Designing an antibody Fv against a nuclear transport factor 2 family protein

The target is a nuclear transport factor 2 family protein from Weeksellaceae: MTEIDLTGIQKIVETATKFLEELKEFAPFGLIFKNGEWIDLATYDDSMDSDKMKSFLIETIVKDFEHETTKFGAVCVNATIKNVGDVIIIYNTSNGKDWYELVYKYEIRGNSVDIIMKNVKY

The starting Fv, with its heavy chain (HC) and light chain (LC) each numbered sequentially: VH: QVQLVQSGAEVKKPGSSVKVSCKASGYYFALFGMSWVRQAPGQGLEYLGYINVLKDKTNYNDKFKGRVTITADKSTSTAYMELSSLRSEDTAVYYCARRFYQGGSLIIDVWGQGTMVTVSS VL: DVVMTQSPLSLPVTLGQPASISCRSSQSLLKSDGKNYLYWFQQRPGQSPRRLIYKATNRISGVPDRFSGSGSGTDFTLKISRVEAEDVGVYYCMQSVQKLLTFGQGTKLEIK

Co-folded model of the target and the binder:
Amino acid sequence: MTEIDLTGIQKIVETATKFLEELKEFAPFGLIFKNGEWIDLATYDDSMDSDKMKSFLIETIVKDFEHETTKFGAVCVNATIKNVGDVIIIYNTSNGKDWYELVYKYEIRGNSVDIIMKNVKY
Amino acid sequence: QVQLVQSGAEVKKPGSSVKVSCKASGYYFALFGMSWVRQAPGQGLEYLGYINVLKDKTNYNDKFKGRVTITADKSTSTAYMELSSLRSEDTAVYYCARRFYQGGSLIIDVWGQGTMVTVSS
Amino acid sequence: DVVMTQSPLSLPVTLGQPASISCRSSQSLLKSDGKNYLYWFQQRPGQSPRRLIYKATNRISGVPDRFSGSGSGTDFTLKISRVEAEDVGVYYCMQSVQKLLTFGQGTKLEIK
Repeated sequence: MTEIDLTGIQKIVETATKFLEELKEFAPFGLIFKNGEWIDLATYDDSMDSDKMKSFLIETIVKDFEHETTKFGAVCVNATIKNVGDVIIIYNTSNGKDWYELVYKYEIRGNSVDIIMKNVKY
Repeated sequence: QVQLVQSGAEVKKPGSSVKVSCKASGYYFALFGMSWVRQAPGQGLEYLGYINVLKDKTNYNDKFKGRVTITADKSTSTAYMELSSLRSEDTAVYYCARRFYQGGSLIIDVWGQGTMVTVSS
Repeated sequence: DVVMTQSPLSLPVTLGQPASISCRSSQSLLKSDGKNYLYWFQQRPGQSPRRLIYKATNRISGVPDRFSGSGSGTDFTLKISRVEAEDVGVYYCMQSVQKLLTFGQGTKLEIK
């Protein structure tokens, strides 16, 4: 896991945390590192369900890696896992081919969000 | 960081047209929408319309009766708003603002710096 | 069109005192999901508008907790519990029940 990868994971968790604080929920969204810059991804289409949004963002990132300037991509989803609770799931890649999954348990406490446990296994 | 940078101030004569640009950076332009809002001097905010860049679809405030055209160029990450048949009451600051959905919520989060358009004879 | 009506239009307030701004809509902003699609924006002098409150009550990250939103249906209120000098500006409510967004007229908050 490179320094870019660690920074990207930190940034996407920070963004997810802000959505949870502001909206108490979030739909799938993404992040890439391209040409030395961090680039947000979301969808405009409010008719797409979360599974479709996730798939669309992953596909978009995979296509973007065909441009040799992309070094990191991630898609963040909000989910509830039986016997674990509310989680942030981070699907991430450094090459657009090999994808990894990180699961972070969170709790919403008033106007703040706490990451209770990282790298949850389920 | 997300940024919207608009073209400079313009002085126009009645009956002419103006086209304001809005250059986006820091986000995947093609996946988001762009709103256009104006503010006449000493007045409130008025919504002109928006473009869904992904679907290349627009929606306009009927008040302007086809005088407004909103477009986007994905290759330059730039949105445009053109207002034709200008009148003195079109004198305003024109803003672009990023538009998208999050969990069913419509988000208007980042605004451009504004472009002053003055219509005078 | 959904018409948004704010009162008062001018609000002079003594520093440290509370402020309250009313917003009424011509149609209900409460959708079947139980949420009110009413937003509050702040525009400081010489600046672009910025977000304050989404969905009537949800404070945006970085907005001080002295700001609070309330109301449902057609009647909404923005409150500032203790006004500070940095709160000077114009406050707008906005609806998003329709794709064509509409704003209230604005409430100019000033320190007297």

All structures and binding outcomes here are computational predictions, and none comes from an experiment.

Round 1. What is the binding consequence of changing HC leucine 31 to tyrosine and HC glutamine 102 to isoleucine? Predicted binding is greatly reduced, so the starting Fv remains the parent sequence. HC Leu31 rests against target Leu41, Ala42 and Phe56, while HC Gln102 hydrogen-bonds to the backbone of target Ala27. The variant cannot be placed reliably. Isoleucine's side chain cannot make that bond and tyrosine may be too bulky, but their effects are not separable.

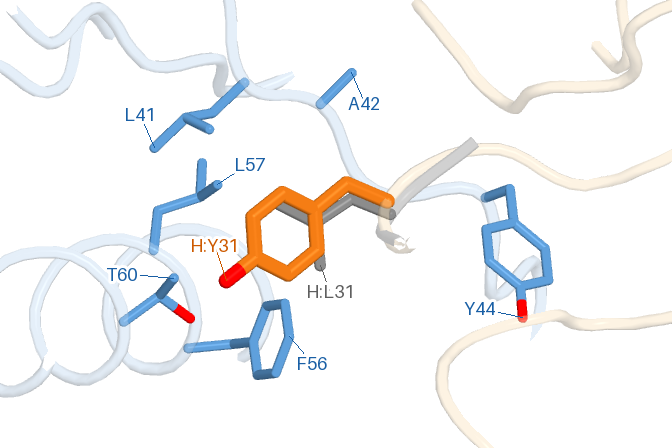
HC leucine 31 to tyrosine, with the old side chain gray, the new one orange, and target residues including Leu41 and Phe56 blue. Each close-up shows one of several predicted models, with close polar atoms joined by dashes; the text follows the consensus of the predictions, so the two can differ.

Round 2. Is the variant with HC arginine 98 to aspartate and HC arginine 99 to glycine the better binder? No, it is predicted to be far worse. In the parent's CDR-H3, Arg98 grazes target Asp40, and Arg99 lies against target Tyr44 and hydrogen-bonds to it. No dependable complex emerges, plausibly because aspartate brings like charges together and glycine removes the side chain holding the tyrosine.

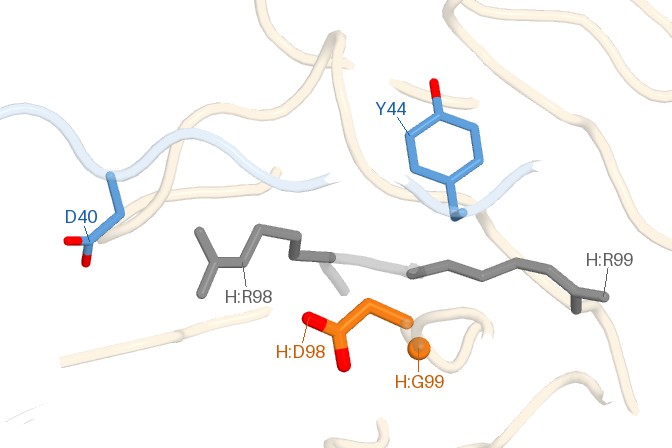
HC arginine 98 to aspartate and arginine 99 to glycine, with target Asp40 and Tyr44.

Round 3. What outcome is expected from HC glycine 26 to alanine with HC leucine 31 to phenylalanine? Binding is likely impaired relative to the parent sequence, which is kept. HC Ala26 preserves the backbone hydrogen bond to target Asp40. HC Phe31 reaches target Leu57 and Thr60, but gives up target Ala42 and the backbone bond to target Tyr44. HC Leu54 also leaves target Phe56. The larger ring may gain its reach by displacing the loop.

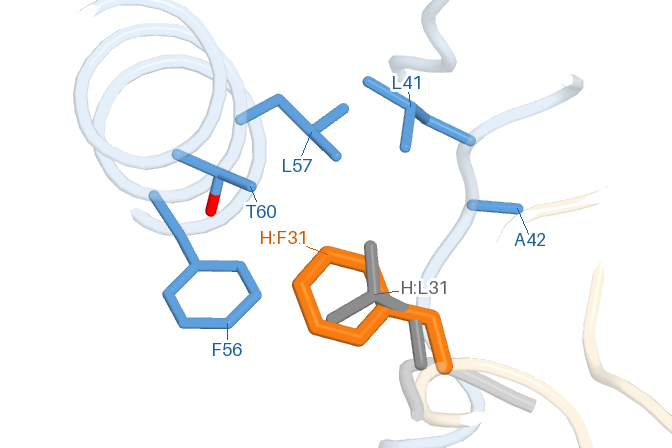
HC leucine 31 to phenylalanine, among target Leu41, Ala42, Phe56, Leu57 and Thr60.

Round 4. Do HC phenylalanine 32 to leucine and HC glutamine 102 to leucine make the Fv stick better? No, they make predicted binding much worse. HC Phe32 covers target Leu41 and Ala42, and HC Gln102 sits against target Phe19, Phe26 and Ala27. The variant has no trustworthy binding mode. Leucine might seem suited to glutamine's nonpolar neighbours, but it lacks the amide for bonding to the backbone there.

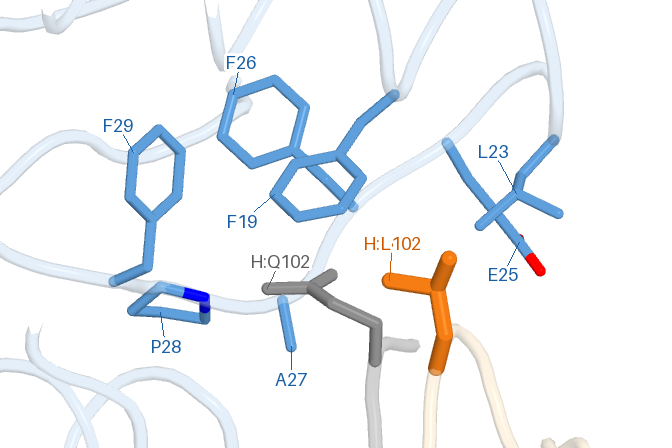
HC glutamine 102 to leucine, near target Phe19, Leu23, Phe26 and Ala27.

Round 5. Is binding lost with HC glutamine 102 to lysine and HC glycine 103 to asparagine? Yes, predicted binding declines steeply. HC Gly103 only brushes target Glu25 and Ala27, beside the spot that HC Gln102 fills. The new contacts are uncertain, though a charged lysine could be costly to bury among the target's phenylalanines.

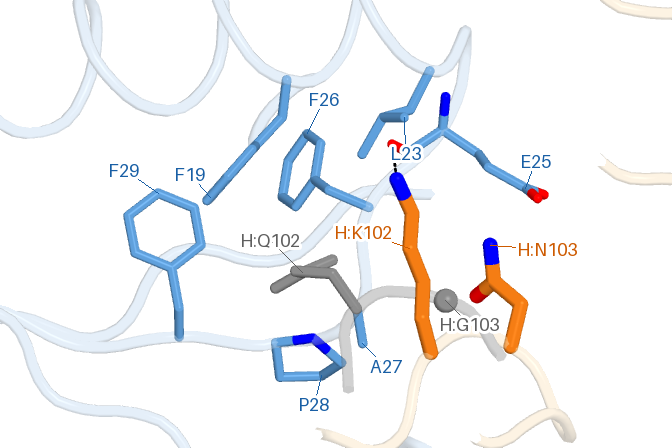
HC glutamine 102 to lysine and glycine 103 to asparagine, beside target Phe19, Glu25, Phe26 and Ala27.

Round 6. Would HC tyrosine 28 to glutamate with HC leucine 31 to glutamate improve on the parent sequence? No, the prediction is a large step backward. HC Tyr28 lies across target Ile32, Ile39, Leu41 and Thr60 and hydrogen-bonds to target Asp64, while HC Leu31 covers adjoining nonpolar surface. The variant finds no convincing fit, probably because carboxylates suit neither a greasy patch nor its acidic rim.

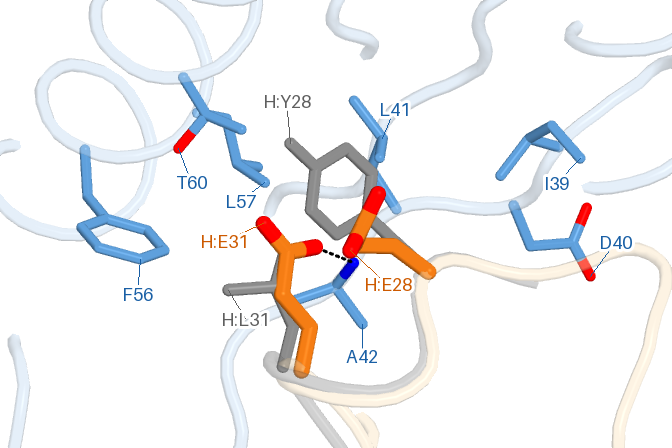
HC tyrosine 28 to glutamate and leucine 31 to glutamate, with target Ile39, Asp40, Leu41 and Phe56.

Round 7. What do HC tyrosine 101 to lysine and HC glycine 103 to lysine mean for binding? Predicted binding is enhanced, and this variant becomes the parent sequence. Where HC Tyr101 leans on target Tyr44 and Asp46, lysine forms a salt bridge with the aspartate. HC Lys103 extends along target Glu25, Phe26 and Ala27 and hydrogen-bonds to target Ser50, although LC Lys55 loses its bridge to target Glu25. Positive charge plausibly suits these acidic loops, but neither substitution can be credited alone.

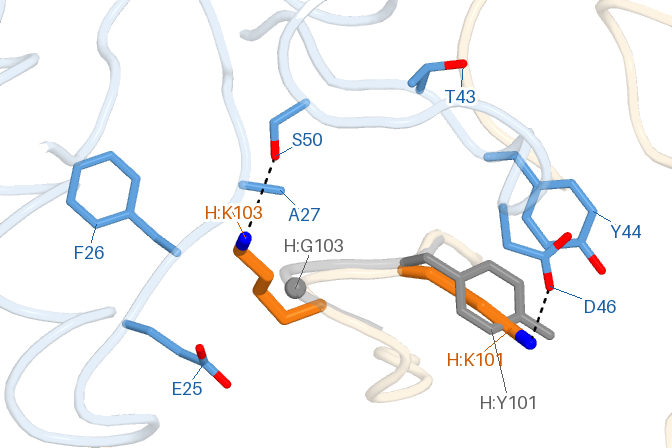
HC tyrosine 101 to lysine and glycine 103 to lysine, with target Glu25, Tyr44, Asp46 and Ser50.

Round 8. Do HC tyrosine 28 to histidine and HC phenylalanine 100 to tyrosine give the better binder? No, it is predicted to be comparable, and the parent sequence stays. HC His28 keeps the backbone bond to target Asp40 but sheds the tyrosine's other contacts, and HC Lys103 loses target Ser50. HC Tyr100 presses against target Phe19, Ala42 and Tyr44, which phenylalanine only skims. Gains and losses may cancel.

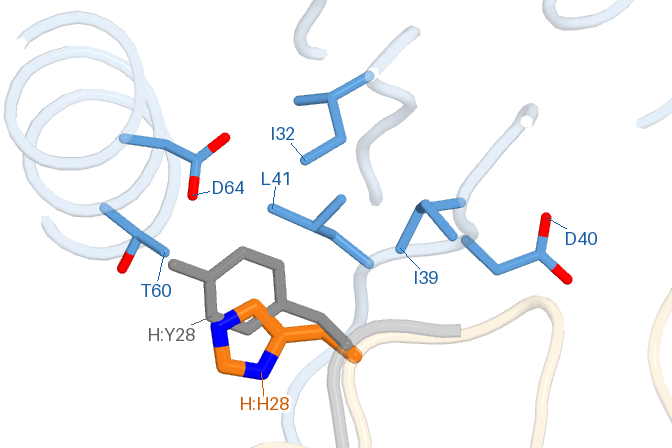
HC tyrosine 28 to histidine, near target Ile32, Ile39, Asp40 and Asp64.

Round 9. How should HC lysine 103 to methionine with LC isoleucine 60 to tryptophan compare with the parent sequence? Binding is expected to be severely impaired. HC Met103 keeps lysine's packing but not its bond to target Ser50, and LC Trp60 makes fuller contact with target Glu22. HC Leu31 gains target Ala42, while HC Phe32 loses target Asp40 and LC Lys35 its bridge to target Glu25. These modest shifts do not explain so large a drop.

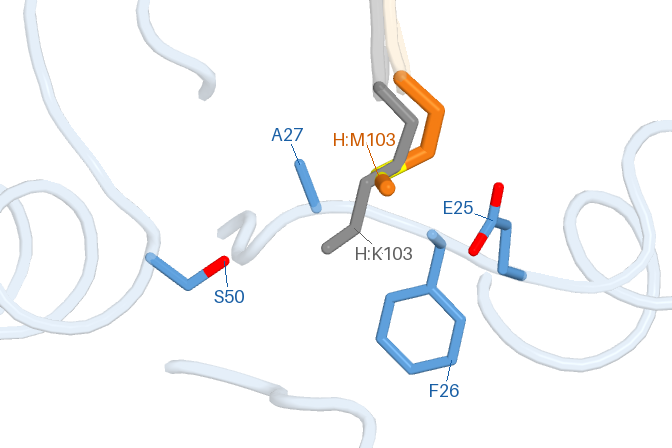
HC lysine 103 to methionine, beside target Glu25, Phe26, Ala27 and Ser50.

Round 10. Does the Fv hold on better with HC glycine 26 to isoleucine and HC tyrosine 28 to isoleucine? No, computed binding is much worse. Both parent residues make backbone hydrogen bonds with Asp40, in a strand of the target. The variant's placement is unresolved. Side chains that branch close to the backbone may disturb this pairing, and isoleucine has no hydroxyl to offer target Asp64.

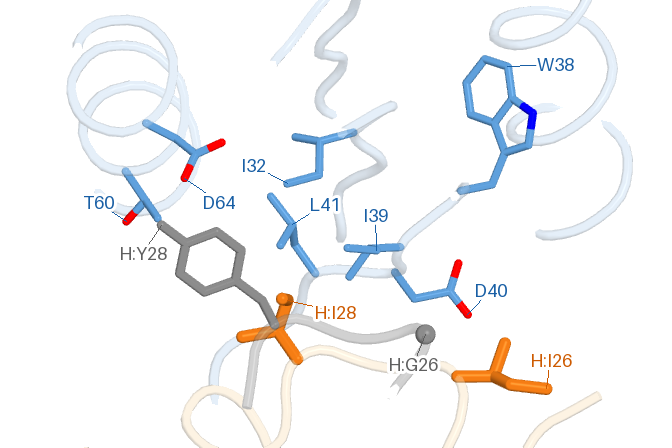
HC glycine 26 to isoleucine and tyrosine 28 to isoleucine, with target Trp38, Ile39, Asp40 and Asp64.

Round 11. Does binding fall with HC glycine 33 to glutamate and HC arginine 99 to tryptophan? Yes, it is predicted to fall sharply. HC Gly33 lies just within reach of target Tyr44, the hydrogen-bond partner of HC Arg99. No reliable arrangement is found for the variant. Adding bulk at both positions may crowd the space that the target's tyrosine occupies.

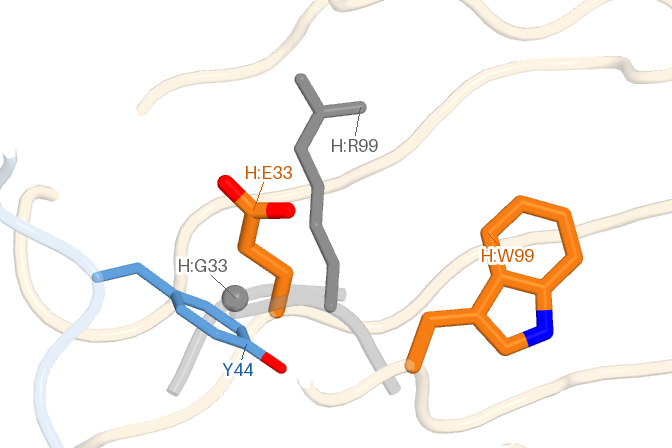
HC glycine 33 to glutamate and arginine 99 to tryptophan, with target Tyr44.

Round 12. Is HC lysine 101 to tyrosine with HC glutamine 102 to histidine an improvement? No, it is a major predicted setback. Restoring tyrosine removes the charge that pairs with target Asp46. Histidine may be too rigid to copy glutamine's fit against target Phe19, Leu23 and Phe26 while bonding to target Ala27, though the modelled complex is too uncertain to show this.

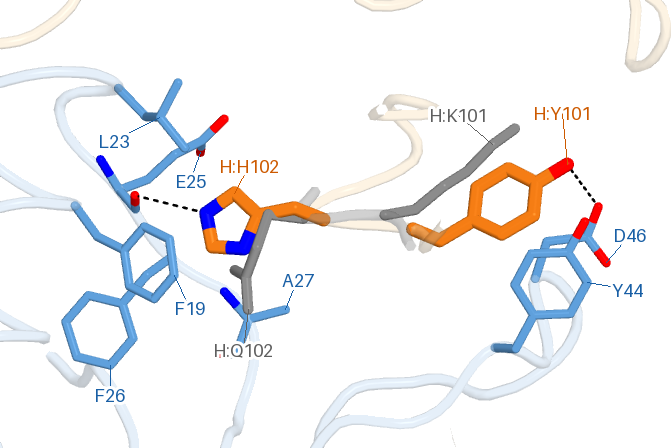
HC lysine 101 to tyrosine and glutamine 102 to histidine, near target Phe19, Ala27, Tyr44 and Asp46.

Round 13. What happens to binding with HC phenylalanine 32 to valine and LC lysine 35 to asparagine? It is greatly reduced in the prediction. In the parent sequence, HC Phe32 spans target Asp40, Leu41 and Ala42, and LC Lys35 pairs with target Glu25. The variant lacks a credible pose. Valine probably covers less of that stretch, and neutral asparagine cannot form a salt bridge.

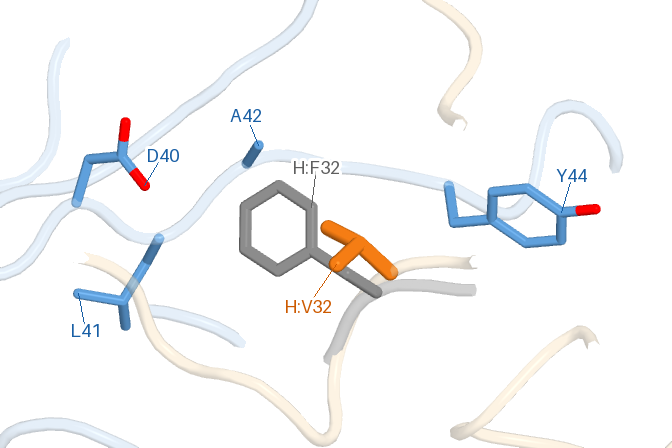
HC phenylalanine 32 to valine, beside target Asp40, Leu41, Ala42 and Tyr44.

Round 14. Is the Fv a better binder with HC leucine 31 to methionine and LC asparagine 58 to aspartate? No, it is predicted to be much poorer. HC Leu31 nestles against target Leu41 and Phe56, and LC Asn58 lightly touches target Glu22. Their replacements cannot be located with confidence. Aspartate may repel the glutamate, and flexible methionine may fit less snugly than leucine.

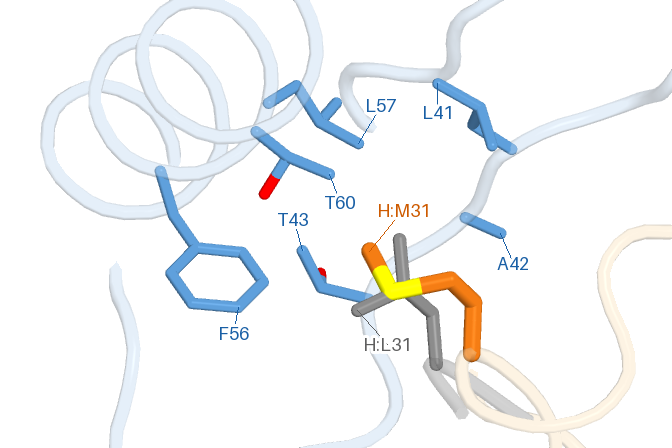
HC leucine 31 to methionine, among target Leu41, Ala42, Phe56 and Leu57.

Round 15. What is the expected result of LC lysine 35 to tyrosine with LC serine 61 to glutamine? Binding is likely to be far weaker than the parent's. LC Tyr35 loses the bridge to target Glu25 and finds no lasting partner. LC Ser61 rests on target Lys18 and hydrogen-bonds to target Glu22, whereas glutamine only grazes that helix, suggesting that a small residue fits better. LC Arg51 gains a bridge to target Glu22, while HC Phe32 slips off target Asp40.

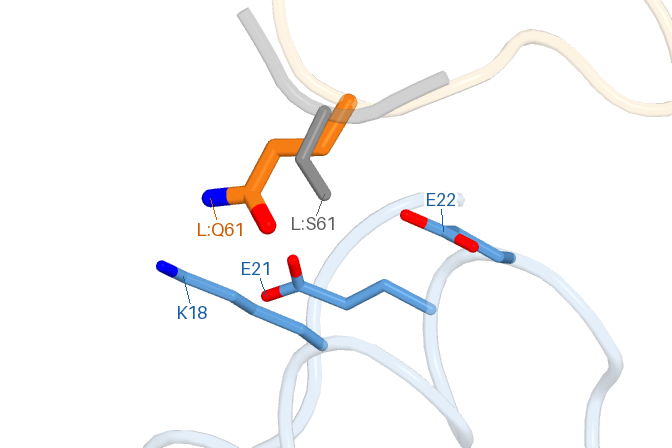
LC serine 61 to glutamine, with target Lys18, Glu21 and Glu22.

Round 16. Do HC tyrosine 28 to leucine and HC arginine 98 to glycine tighten binding? No, predicted binding becomes far worse. In this parent sequence, HC Arg98 forms a salt bridge with target Asp40, whose backbone pairs with HC Tyr28. The variant has no well-defined position on the target. Removing both the charge and the aromatic ring may loosen the hold on this strand.

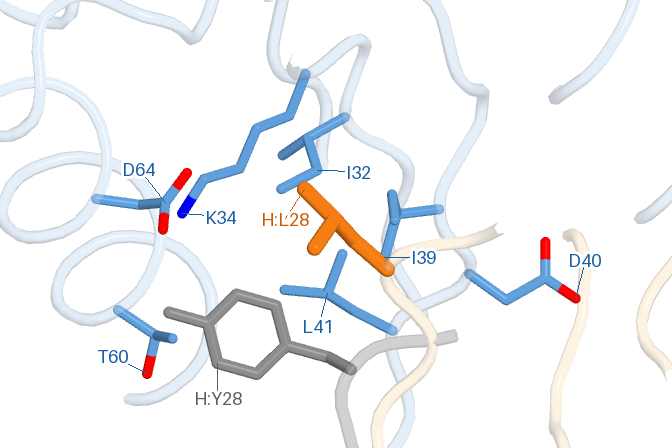
HC tyrosine 28 to leucine, laid onto the earlier design's pose, with target Ile32, Ile39, Asp40 and Asp64.

Round 17. Is binding lost with HC lysine 103 to glycine and LC serine 96 to alanine? No, a large gain is predicted, and both substitutions are kept. HC Gly103 gives up the bond to target Ser50 and only brushes target Glu25 and Ala27. Neither residue at LC 96 steadily touches the target. HC Leu31 gains target Ala42 and HC Leu54 gains target Thr43 and Tyr44, while HC Tyr50 loses target Tyr44 and LC Lys35 its bridge to target Glu25. The direct contacts do not explain the gain; either substitution might help the loops settle.

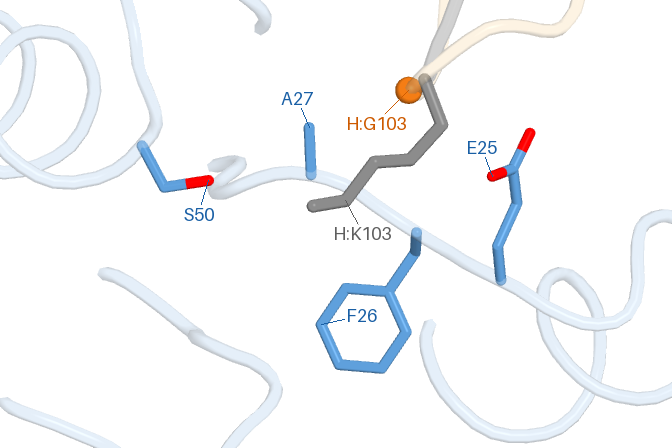
HC lysine 103 to glycine, beside target Glu25, Phe26, Ala27 and Ser50.

The best design overall comes from round 17: VH: QVQLVQSGAEVKKPGSSVKVSCKASGYYFALFGMSWVRQAPGQGLEYLGYINVLKDKTNYNDKFKGRVTITADKSTSTAYMELSSLRSEDTAVYYCARRFKQGGSLIIDVWGQGTMVTVSS VL: DVVMTQSPLSLPVTLGQPASISCRSSQSLLKSDGKNYLYWFQQRPGQSPRRLIYKATNRISGVPDRFSGSGSGTDFTLKISRVEAEDVGVYYCMQAVQKLLTFGQGTKLEIK

It differs from the start only by HC tyrosine 101 to lysine and LC serine 96 to alanine. It is predicted to bind far better, with a confidently modelled interface.

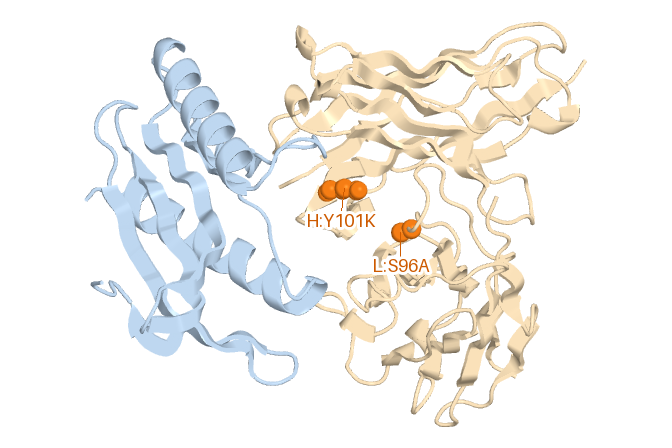
The whole final complex, with the target pale blue, the Fv pale orange, and HC Lys101 and LC Ala96 as orange spheres.

What does this target want from a binder? The predictions favor a CDR-H1 that pairs its backbone with target Asp40 through HC Gly26 and Tyr28. They also favor covering the nonpolar surface around target Leu41 with a ring at HC 28, leucine at HC 31 and phenylalanine at HC 32. In CDR-H3, they favor Arg99 against target Tyr44 and the neutral amide of Gln102 at the backbone of target Ala27. HC 103 needs no side chain.

Around this core, the predictions favor positive partners for acidic residues: HC Lys101 for target Asp46, HC Lys55 for target Asp45, LC Arg51 for target Glu22 and LC Lys55 for target Glu25. A small serine at LC 61 suits the target's helix, and the best design has alanine at LC 96, without direct contact.

The predictions argue against placing acids near the nonpolar patch or the target's carboxylates, adding bulk at HC 26, 31 or 33, and replacing HC Arg98, Arg99 or Gln102. Because the substitutions come in pairs, each of these single-position preferences remains an inference.